Q: What is the target, and where does the binder sit?

A: It is a tetratricopeptide repeat protein from Spirochaetota, possibly a single domain. The site is a mostly helical face with exposed hydrophobic side chains among charged ones. All structures and effects here are predictions, with no binding measurements behind them.

Q: The target sequence is MLSEKKRQVLDFYNQGIELYFNRQFKEAADFFQKALEVDPADGPSRLQYLRCVEYIKNPPSSEWDGVFVMTSK

The 80-residue starting minibinder is SEEDLIEIINAQDEAQRELFRFKRKGTATKEELQKLADEYLKIFEDLMDEFKPDDEDNEEAYDYKFRFVDFAFKLINEKK

This is the structural model for those sequences.
Amino acid sequence: MLSEKKRQVLDFYNQGIELYFNRQFKEAADFFQKALEVDPADGPSRLQYLRCVEYIKNPPSSEWDGVFVMTSK
Amino acid sequence: SEEDLIEIINAQDEAQRELFRFKRKGTATKEELQKLADEYLKIFEDLMDEFKPDDEDNEEAYDYKFRFVDFAFKLINEKK
């Protein structure tokens, strides 16, 4: 059963995801933050928000294809 | 279990990424995008079948799966 809160979270999350894949990390972070304001316990939105923050600090290369890479080099 | 949930999270990330990439190539039809989404949905269902019925993580795993379903539906049916 999908609550009204979860529906609102999904709307913000999906907008953030599109911006994230377009490398618009600041705008994406705003939407993920809005999702977290509706539901602070939303795991997927928190994960993507943290990824946005990291990429704002350390922008991915032009060859980035949307994969958040954890490298152990 | 956390290990099973991590597999769901990783699968969701891959599914969203690959579906988005395919849409952005501009060569995929709506039917082809739906077919790819269905293939990932089957992977989610297979991964969730490994959860025991009383696993505390079942609800969270379902949230990740549904997150992909909603993303895919909106992406495939997006109007310009």
């Amino acid at each position: 059963m999908l609550s009204e809160k979860k529906r609102q979270v999904l709307d913000f999350y999906n907008q953030g995801i599109e911006l994230y894949f377009n490398r618009q990390f600041k705008e994406a972070a705003d939407f993920f933050q809005k999702a977290l304001e509706v539901d602070p316990a939303d795991g997927p939105s928190r994960l993507q928000y943290l990824r946005c923050v990291e990429y704002i600090k350390n922008p991915p290369s032009s060859e980035w294809d949307g994969v958040f890479v954890m490298t152990s080099k | 279990s956390e290990e099973d949930l991590i597999e769901i999270i990783n699968a969701q990330d891959e599914a969203q990424r690959e579906l988005f990439r395919f849409k952005r190539k501009g060569t995929a039809t709506k039917e082809e995008l739906q077919k790819l989404a269905d293939e990932y949905l089957k992977i989610f269902e297979d991964l969730m079948d490994e959860f025991k019925p009383d696993d505390e993580d079942n609800e969270e795993a379902y949230d990740y799966k549904f997150r992909f379903v909603d993303f895919a539906f909106k992406l495939i049916n997006e109007k310009k």

How do they meet?

A: The binder mainly uses its first and third helices. Each step swaps binder residues in the best design so far and is judged against that design.

Q: What do Arg17→Asp, Phe66→Ile and Phe71→Asp do? Arg17 rests on the target's Phe21, Gly66 and Val67, Phe66 on its Leu2 and Leu10, and Phe71 on its Ile17.

A: The predicted effect is negative, and no reliable binding mode emerges. Carboxylates probably suit these greasy surfaces poorly, though no single swap can be blamed.

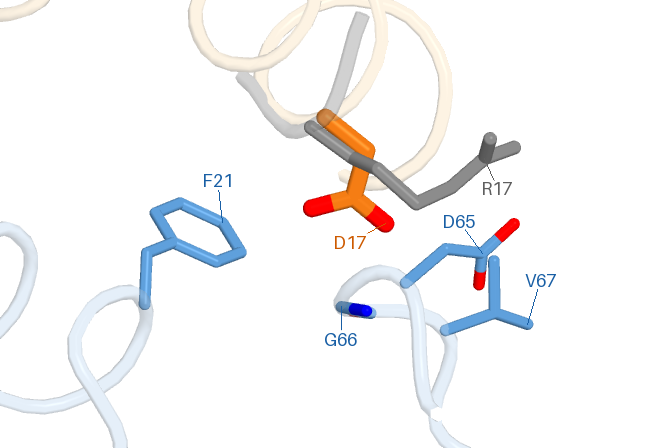
Arg17→Asp overlaid on the earlier pose near target Phe21, Gly66 and Val67, with the old side chain gray, the new orange and target residues blue. Throughout, dashed lines are the polar contacts of just the one model drawn; the text goes by what most predictions agree on, which may be fewer bonds.

Q: And Gln12→Lys, Arg17→Ala and Glu78→Thr? Gln12 hydrogen-bonds to target Tyr13, Arg17 sits as before, and Glu78 lies near target Glu18.

A: The set is computed to be favorable and carries forward. Lys12 keeps the hydrogen bond, Ala17 still touches target Phe21 and Gly66, and Thr78 makes no lasting contact. Removing the repulsion between glutamates may help.

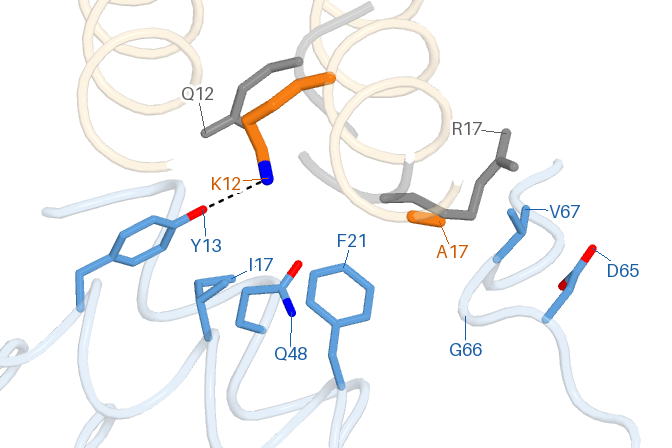
Arg17→Ala and Gln12→Lys with target Tyr13, Phe21 and Gly66.

Q: What about Arg21→Val, Arg67→Trp and Asp70→Ser? Arg21 touches target Asp65, and Asp70 hydrogen-bonds to target Asn14. Arg67 lies across the target's Leu10, Tyr13 and Pro44, pairing with its Asp42 near its Lys6.

A: Here the predicted effect is strongly negative. The binder cannot be placed with confidence, perhaps because several polar anchors go at once.

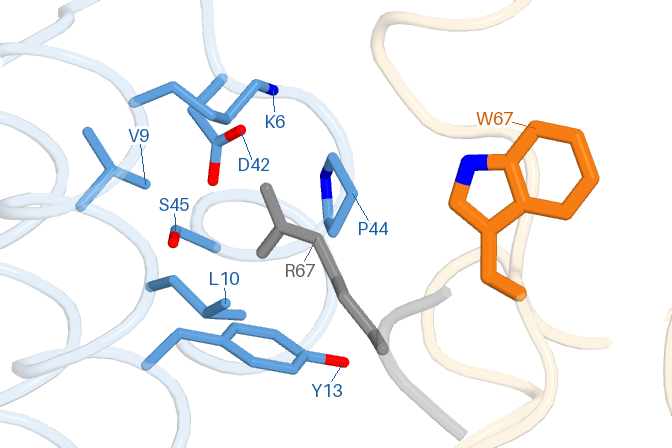
Arg67→Trp overlaid on the earlier pose near target Leu10, Tyr13, Asp42 and Pro44.

Q: Gln16 leans on target Phe21, and Lys74 grazes target Asn14. What of Gln16→Leu with Lys74→Met?

A: The predicted effect is positive, and both stay. Leu16 covers target Ile17 and Phe21, Met74 settles against target Asn14, and binder Asp70 gains a salt bridge to target Arg7. Binder Lys12 trades target Tyr13 for Gln48. Better hydrophobic packing is a plausible reason.

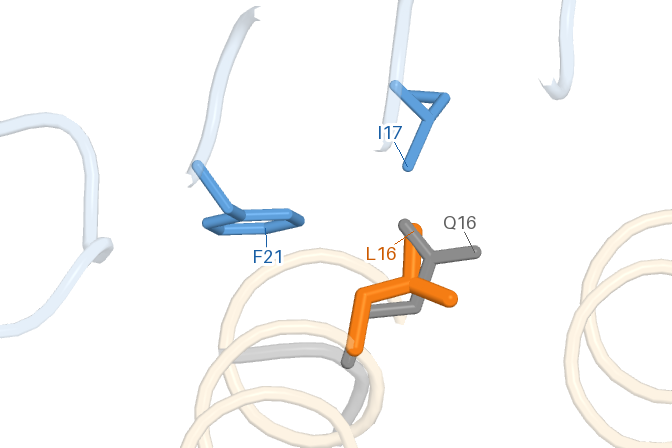
Gln16→Leu with target Ile17 and Phe21.

Q: How about Leu16→Tyr and Arg21→Gln? Leu16 covers that hydrophobic pair, and Arg21 hydrogen-bonds to the backbone of target Asp65.

A: The predicted effect is neutral, so neither is kept. Tyr16 covers the same pair, while Gln21 loses touch and binder Phe71 and Met74 shed some packing. Gains and losses may cancel.

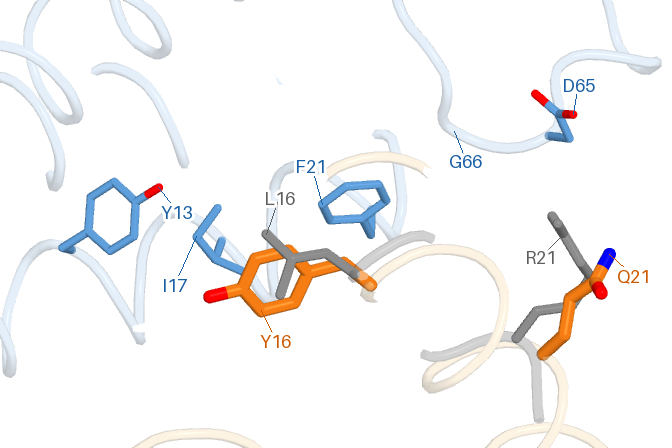
Leu16→Tyr and Arg21→Gln with target Ile17, Phe21 and Asp65.

Q: And Leu16→Pro, at that same spot, with Arg24→Gln, where the arginine only brushes target Phe21 and Asn22?

A: This pair is computed to be unfavorable. Gln24 hydrogen-bonds to target Asn22, but Pro16 no longer reaches target Ile17. Proline also lacks a backbone NH and may distort the helix.

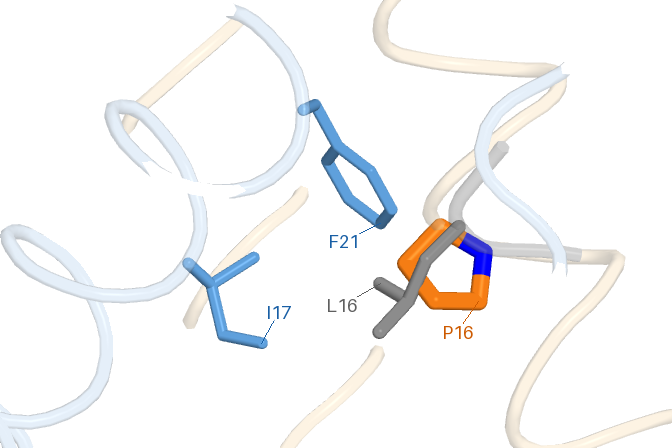
Leu16→Pro with target Ile17 and Phe21.

Q: What follows from Arg24→Lys, Thr27→Ser and Arg67→His? Arg24 is marginal, Thr27 has no regular partner, and Arg67 bridges to target Asp42 over Leu10, Tyr13 and Pro44.

A: Little change is predicted, and the swaps are dropped. Lys24 and Ser27 stay clear of the target. His67 keeps the packing and hydrogen-bonds to target Lys6 and Asp42, apparently covering much of arginine's role.

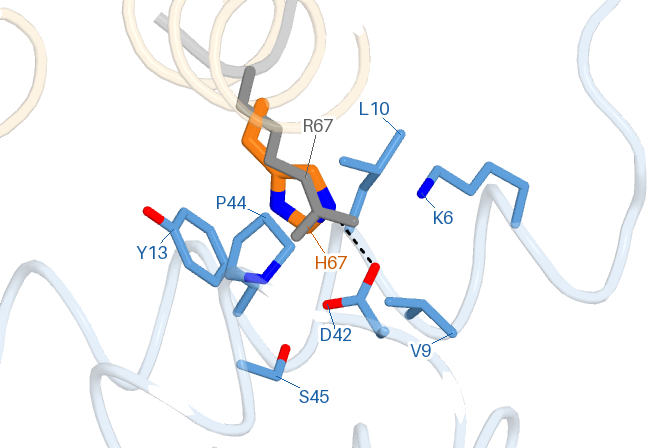
Arg67→His with target Lys6, Leu10, Tyr13, Asp42 and Pro44.

Q: Tyr64 sits on target Pro44, and Asp70 binds target Arg7 and Asn14. What do Tyr64→His and Asp70→Asn do?

A: They are computed to be strongly unfavorable. His64 still meets Pro44, and Asn70 keeps the Asn14 bond and touches target Leu10, but a neutral amide cannot form the salt bridge. Either swap could be responsible.

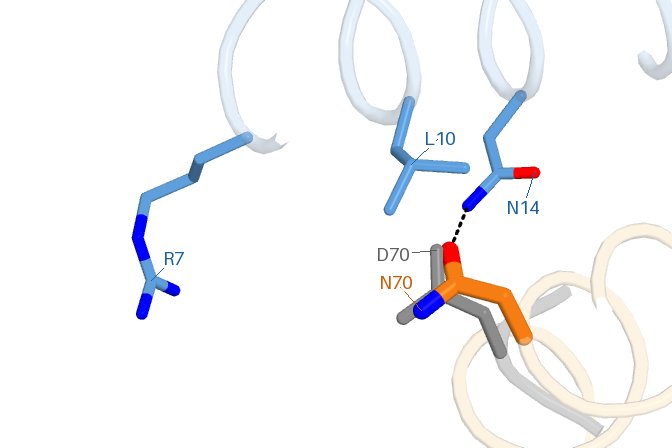
Asp70→Asn with target Arg7, Leu10 and Asn14.

Q: What about Arg67→Gln and Asp70→Met, whose original residues pair with target Asp42 and Arg7, respectively?

A: A large negative effect is predicted. Gln67 hydrogen-bonds to Asp42 but leaves target Leu10, and Met70 touches Leu10 without any polar link. Losing both salt bridges is the likely cost.

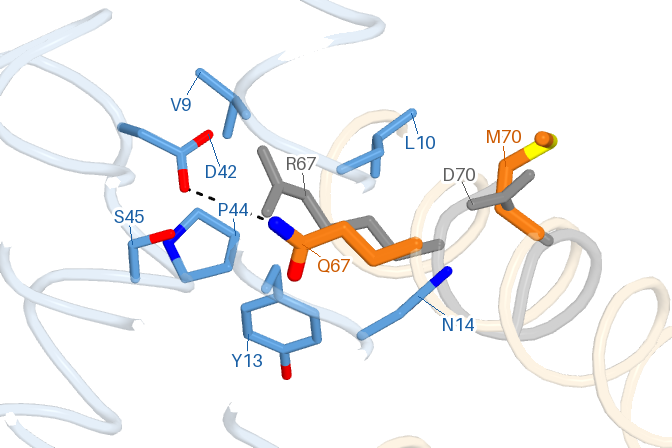
Arg67→Gln and Asp70→Met with target Leu10, Asn14 and Asp42.

Q: And Tyr64→Phe alone, at the contact with target Pro44?

A: It is computed to be highly unfavorable. Phe64 still rests on Pro44, so the contacts do not explain this. Only the hydroxyl is missing, which suggests it matters.

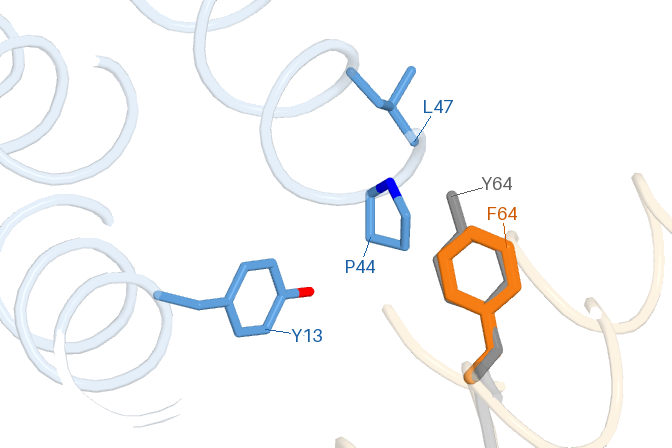
Tyr64→Phe with target Tyr13, Pro44 and Leu47.

Q: Ile9 nestles against target Leu47. How does Ile9→Arg fare?

A: Its predicted effect is negative. Arg9 hardly reaches Leu47, and binder Lys12 shifts from target Gln48 to Tyr13. A charged group is probably a poor substitute on this hydrophobic spot.

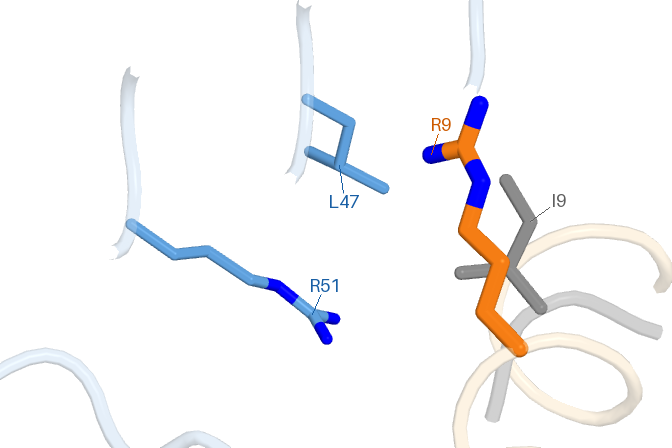
Ile9→Arg with target Leu47 and Arg51.

Q: And Arg24→His, where the arginine skims target Phe21 and Asn22?

A: The swap is computed to be roughly neutral and is not kept. His24 finds no stable partner, suggesting this edge position contributes little.

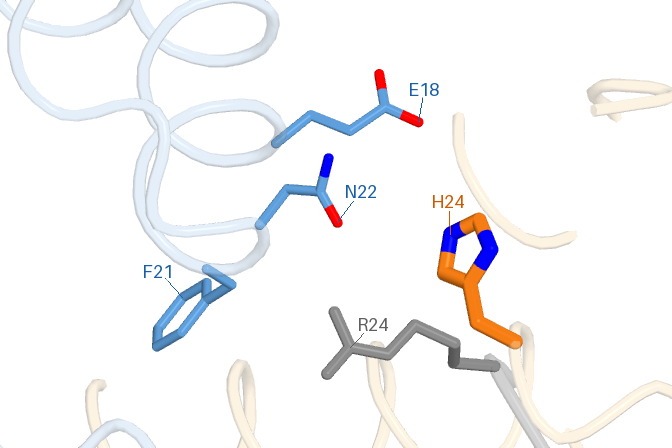
Arg24→His with target Glu18, Phe21 and Asn22.

Q: What does Tyr64→Met do in place of the ring on target Pro44?

A: The predicted effect is negative. Met64 retains that contact, while binder Ile9 slips off target Leu47 and Lys12 again moves to target Tyr13. Hydrophobic contact alone seems insufficient here.

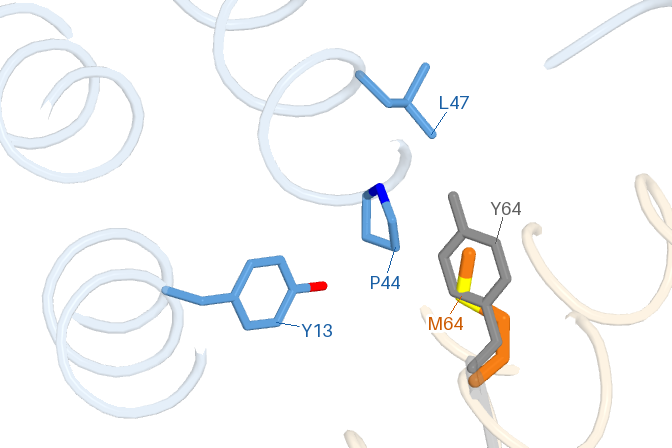
Tyr64→Met with target Tyr13, Pro44 and Leu47.

Q: Consider Phe20→Arg, Arg24→Ser and Arg67→Lys. Phe20 lies on target Glu18 and Phe21, Arg24 is peripheral, and Arg67 spans the patch beside target Asp42.

A: Together they are computed to be very unfavorable, leaving no dependable model of the complex. Losing the aromatic ring or arginine's flat guanidinium group could each explain it.

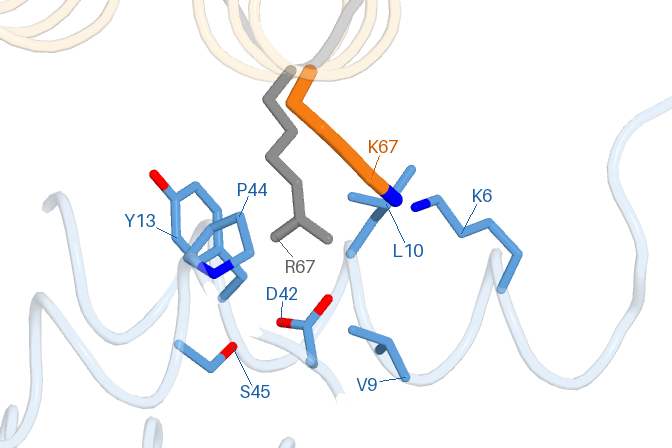
Arg67→Lys overlaid on the earlier pose near target Leu10, Tyr13, Asp42 and Pro44.

Q: Thr78, in a binder loop, has no consistent contact. What does Thr78→Arg do?

A: The predicted effect is positive, and it carries forward. Arg78 forms a salt bridge with target Glu18. Since this is the only swap, charge pairing is the likely reason.

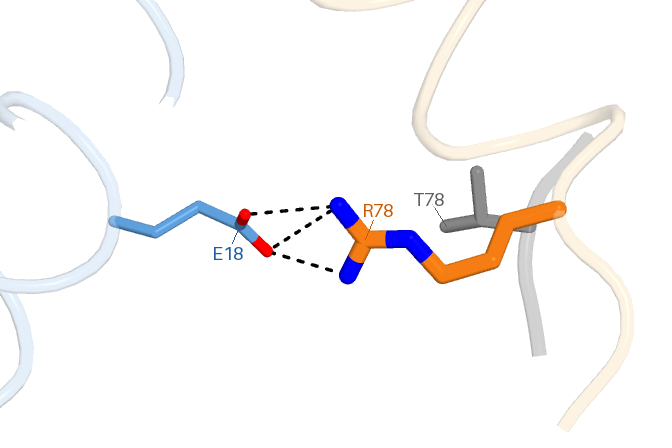
Thr78→Arg with target Glu18.

Q: And Asn10→His with Leu16→Met? Asn10 grazes target Phe68 and Met70, while Leu16 covers target Ile17 and Phe21.

A: Computed to be favorable, the pair is kept. His10 only brushes target Val67, and Met16 has leucine's partners. Binder Lys12 regains target Tyr13 and binder Phe71 reaches target Phe21, though packing on target Met70 is lost. A subtle reseating may help, but neither swap is isolated.

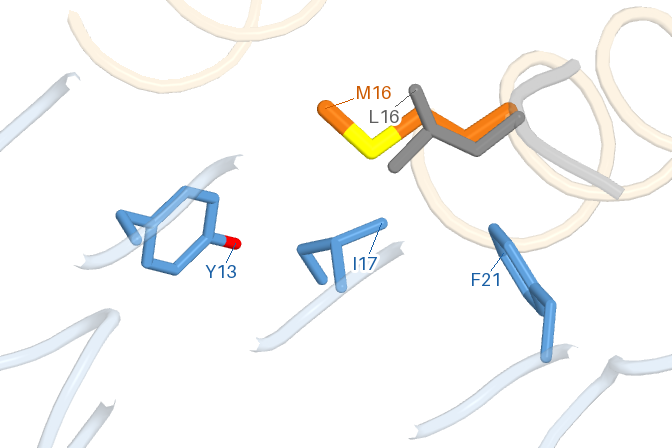
Leu16→Met with target Tyr13, Ile17 and Phe21.

Q: What about Met16→Leu and Asp70→Glu? Met16 lies on target Ile17 and Phe21, and Asp70 holds target Arg7 and Asn14.

A: The predicted effect is sharply negative. Leu16 keeps both partners, but Glu70 loses both polar links and rests on target Leu10. Leucine served in earlier designs, so the longer acid is the likelier cause.

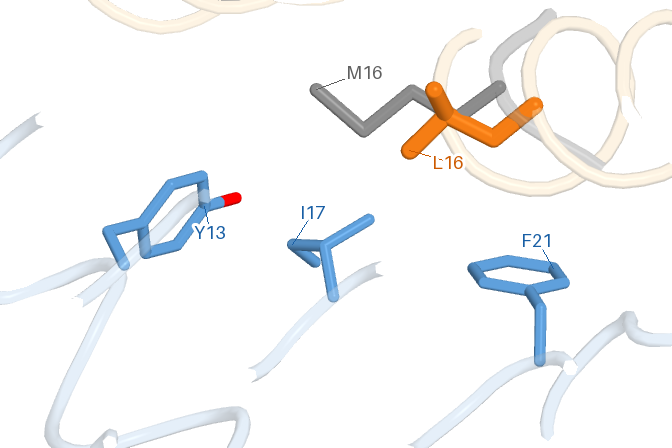
Met16→Leu with target Tyr13, Ile17 and Phe21.

Q: Which design is best overall?

A: The one combining His10, Lys12, Met16, Ala17, Met74 and Arg78. It is computed to be far more favorable than the start, with a confidently modelled interface.

Its sequence is SEEDLIEIIHAKDEAMAELFRFKRKGTATKEELQKLADEYLKIFEDLMDEFKPDDEDNEEAYDYKFRFVDFAFMLINRKK

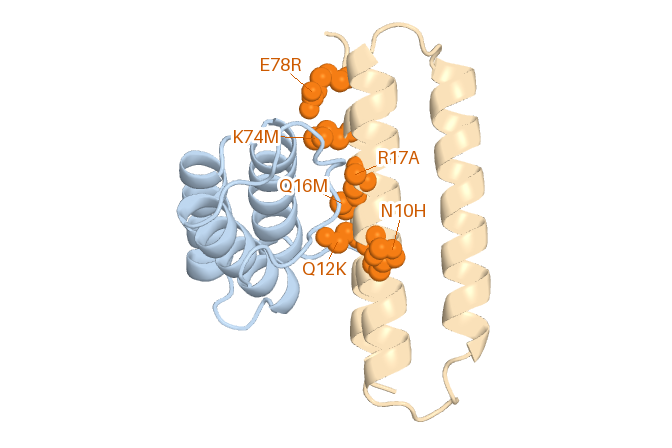
The final complex, with the target pale blue, the binder pale orange and side chains that differ from the start as orange spheres.

Q: So what does this target want from a binder?

A: The predictions favor hydrophobic cover for the target's Ile17 and Phe21, supplied by binder Met16, Ala17, Phe20 and Phe71. They also favor binder Ile9 on target Leu47, Phe66 by target Leu10, and specifically tyrosine at binder position 64, on target Pro44.

Around that core they favor matched charges: binder Arg67 with target Asp42, Asp70 with target Arg7, and Arg78 with target Glu18. Binder Asp13 and Asp63 also pair with target Arg51 and Lys6, though neither is varied. Histidine appears tolerable at binder position 67, and position 24 looks permissive.

They disfavor new charges on the hydrophobic patches, proline within the first helix, and replacing binder Tyr64, even with phenylalanine. Every variant lacking binder Asp70 also fares much worse in the predictions, although always alongside other swaps.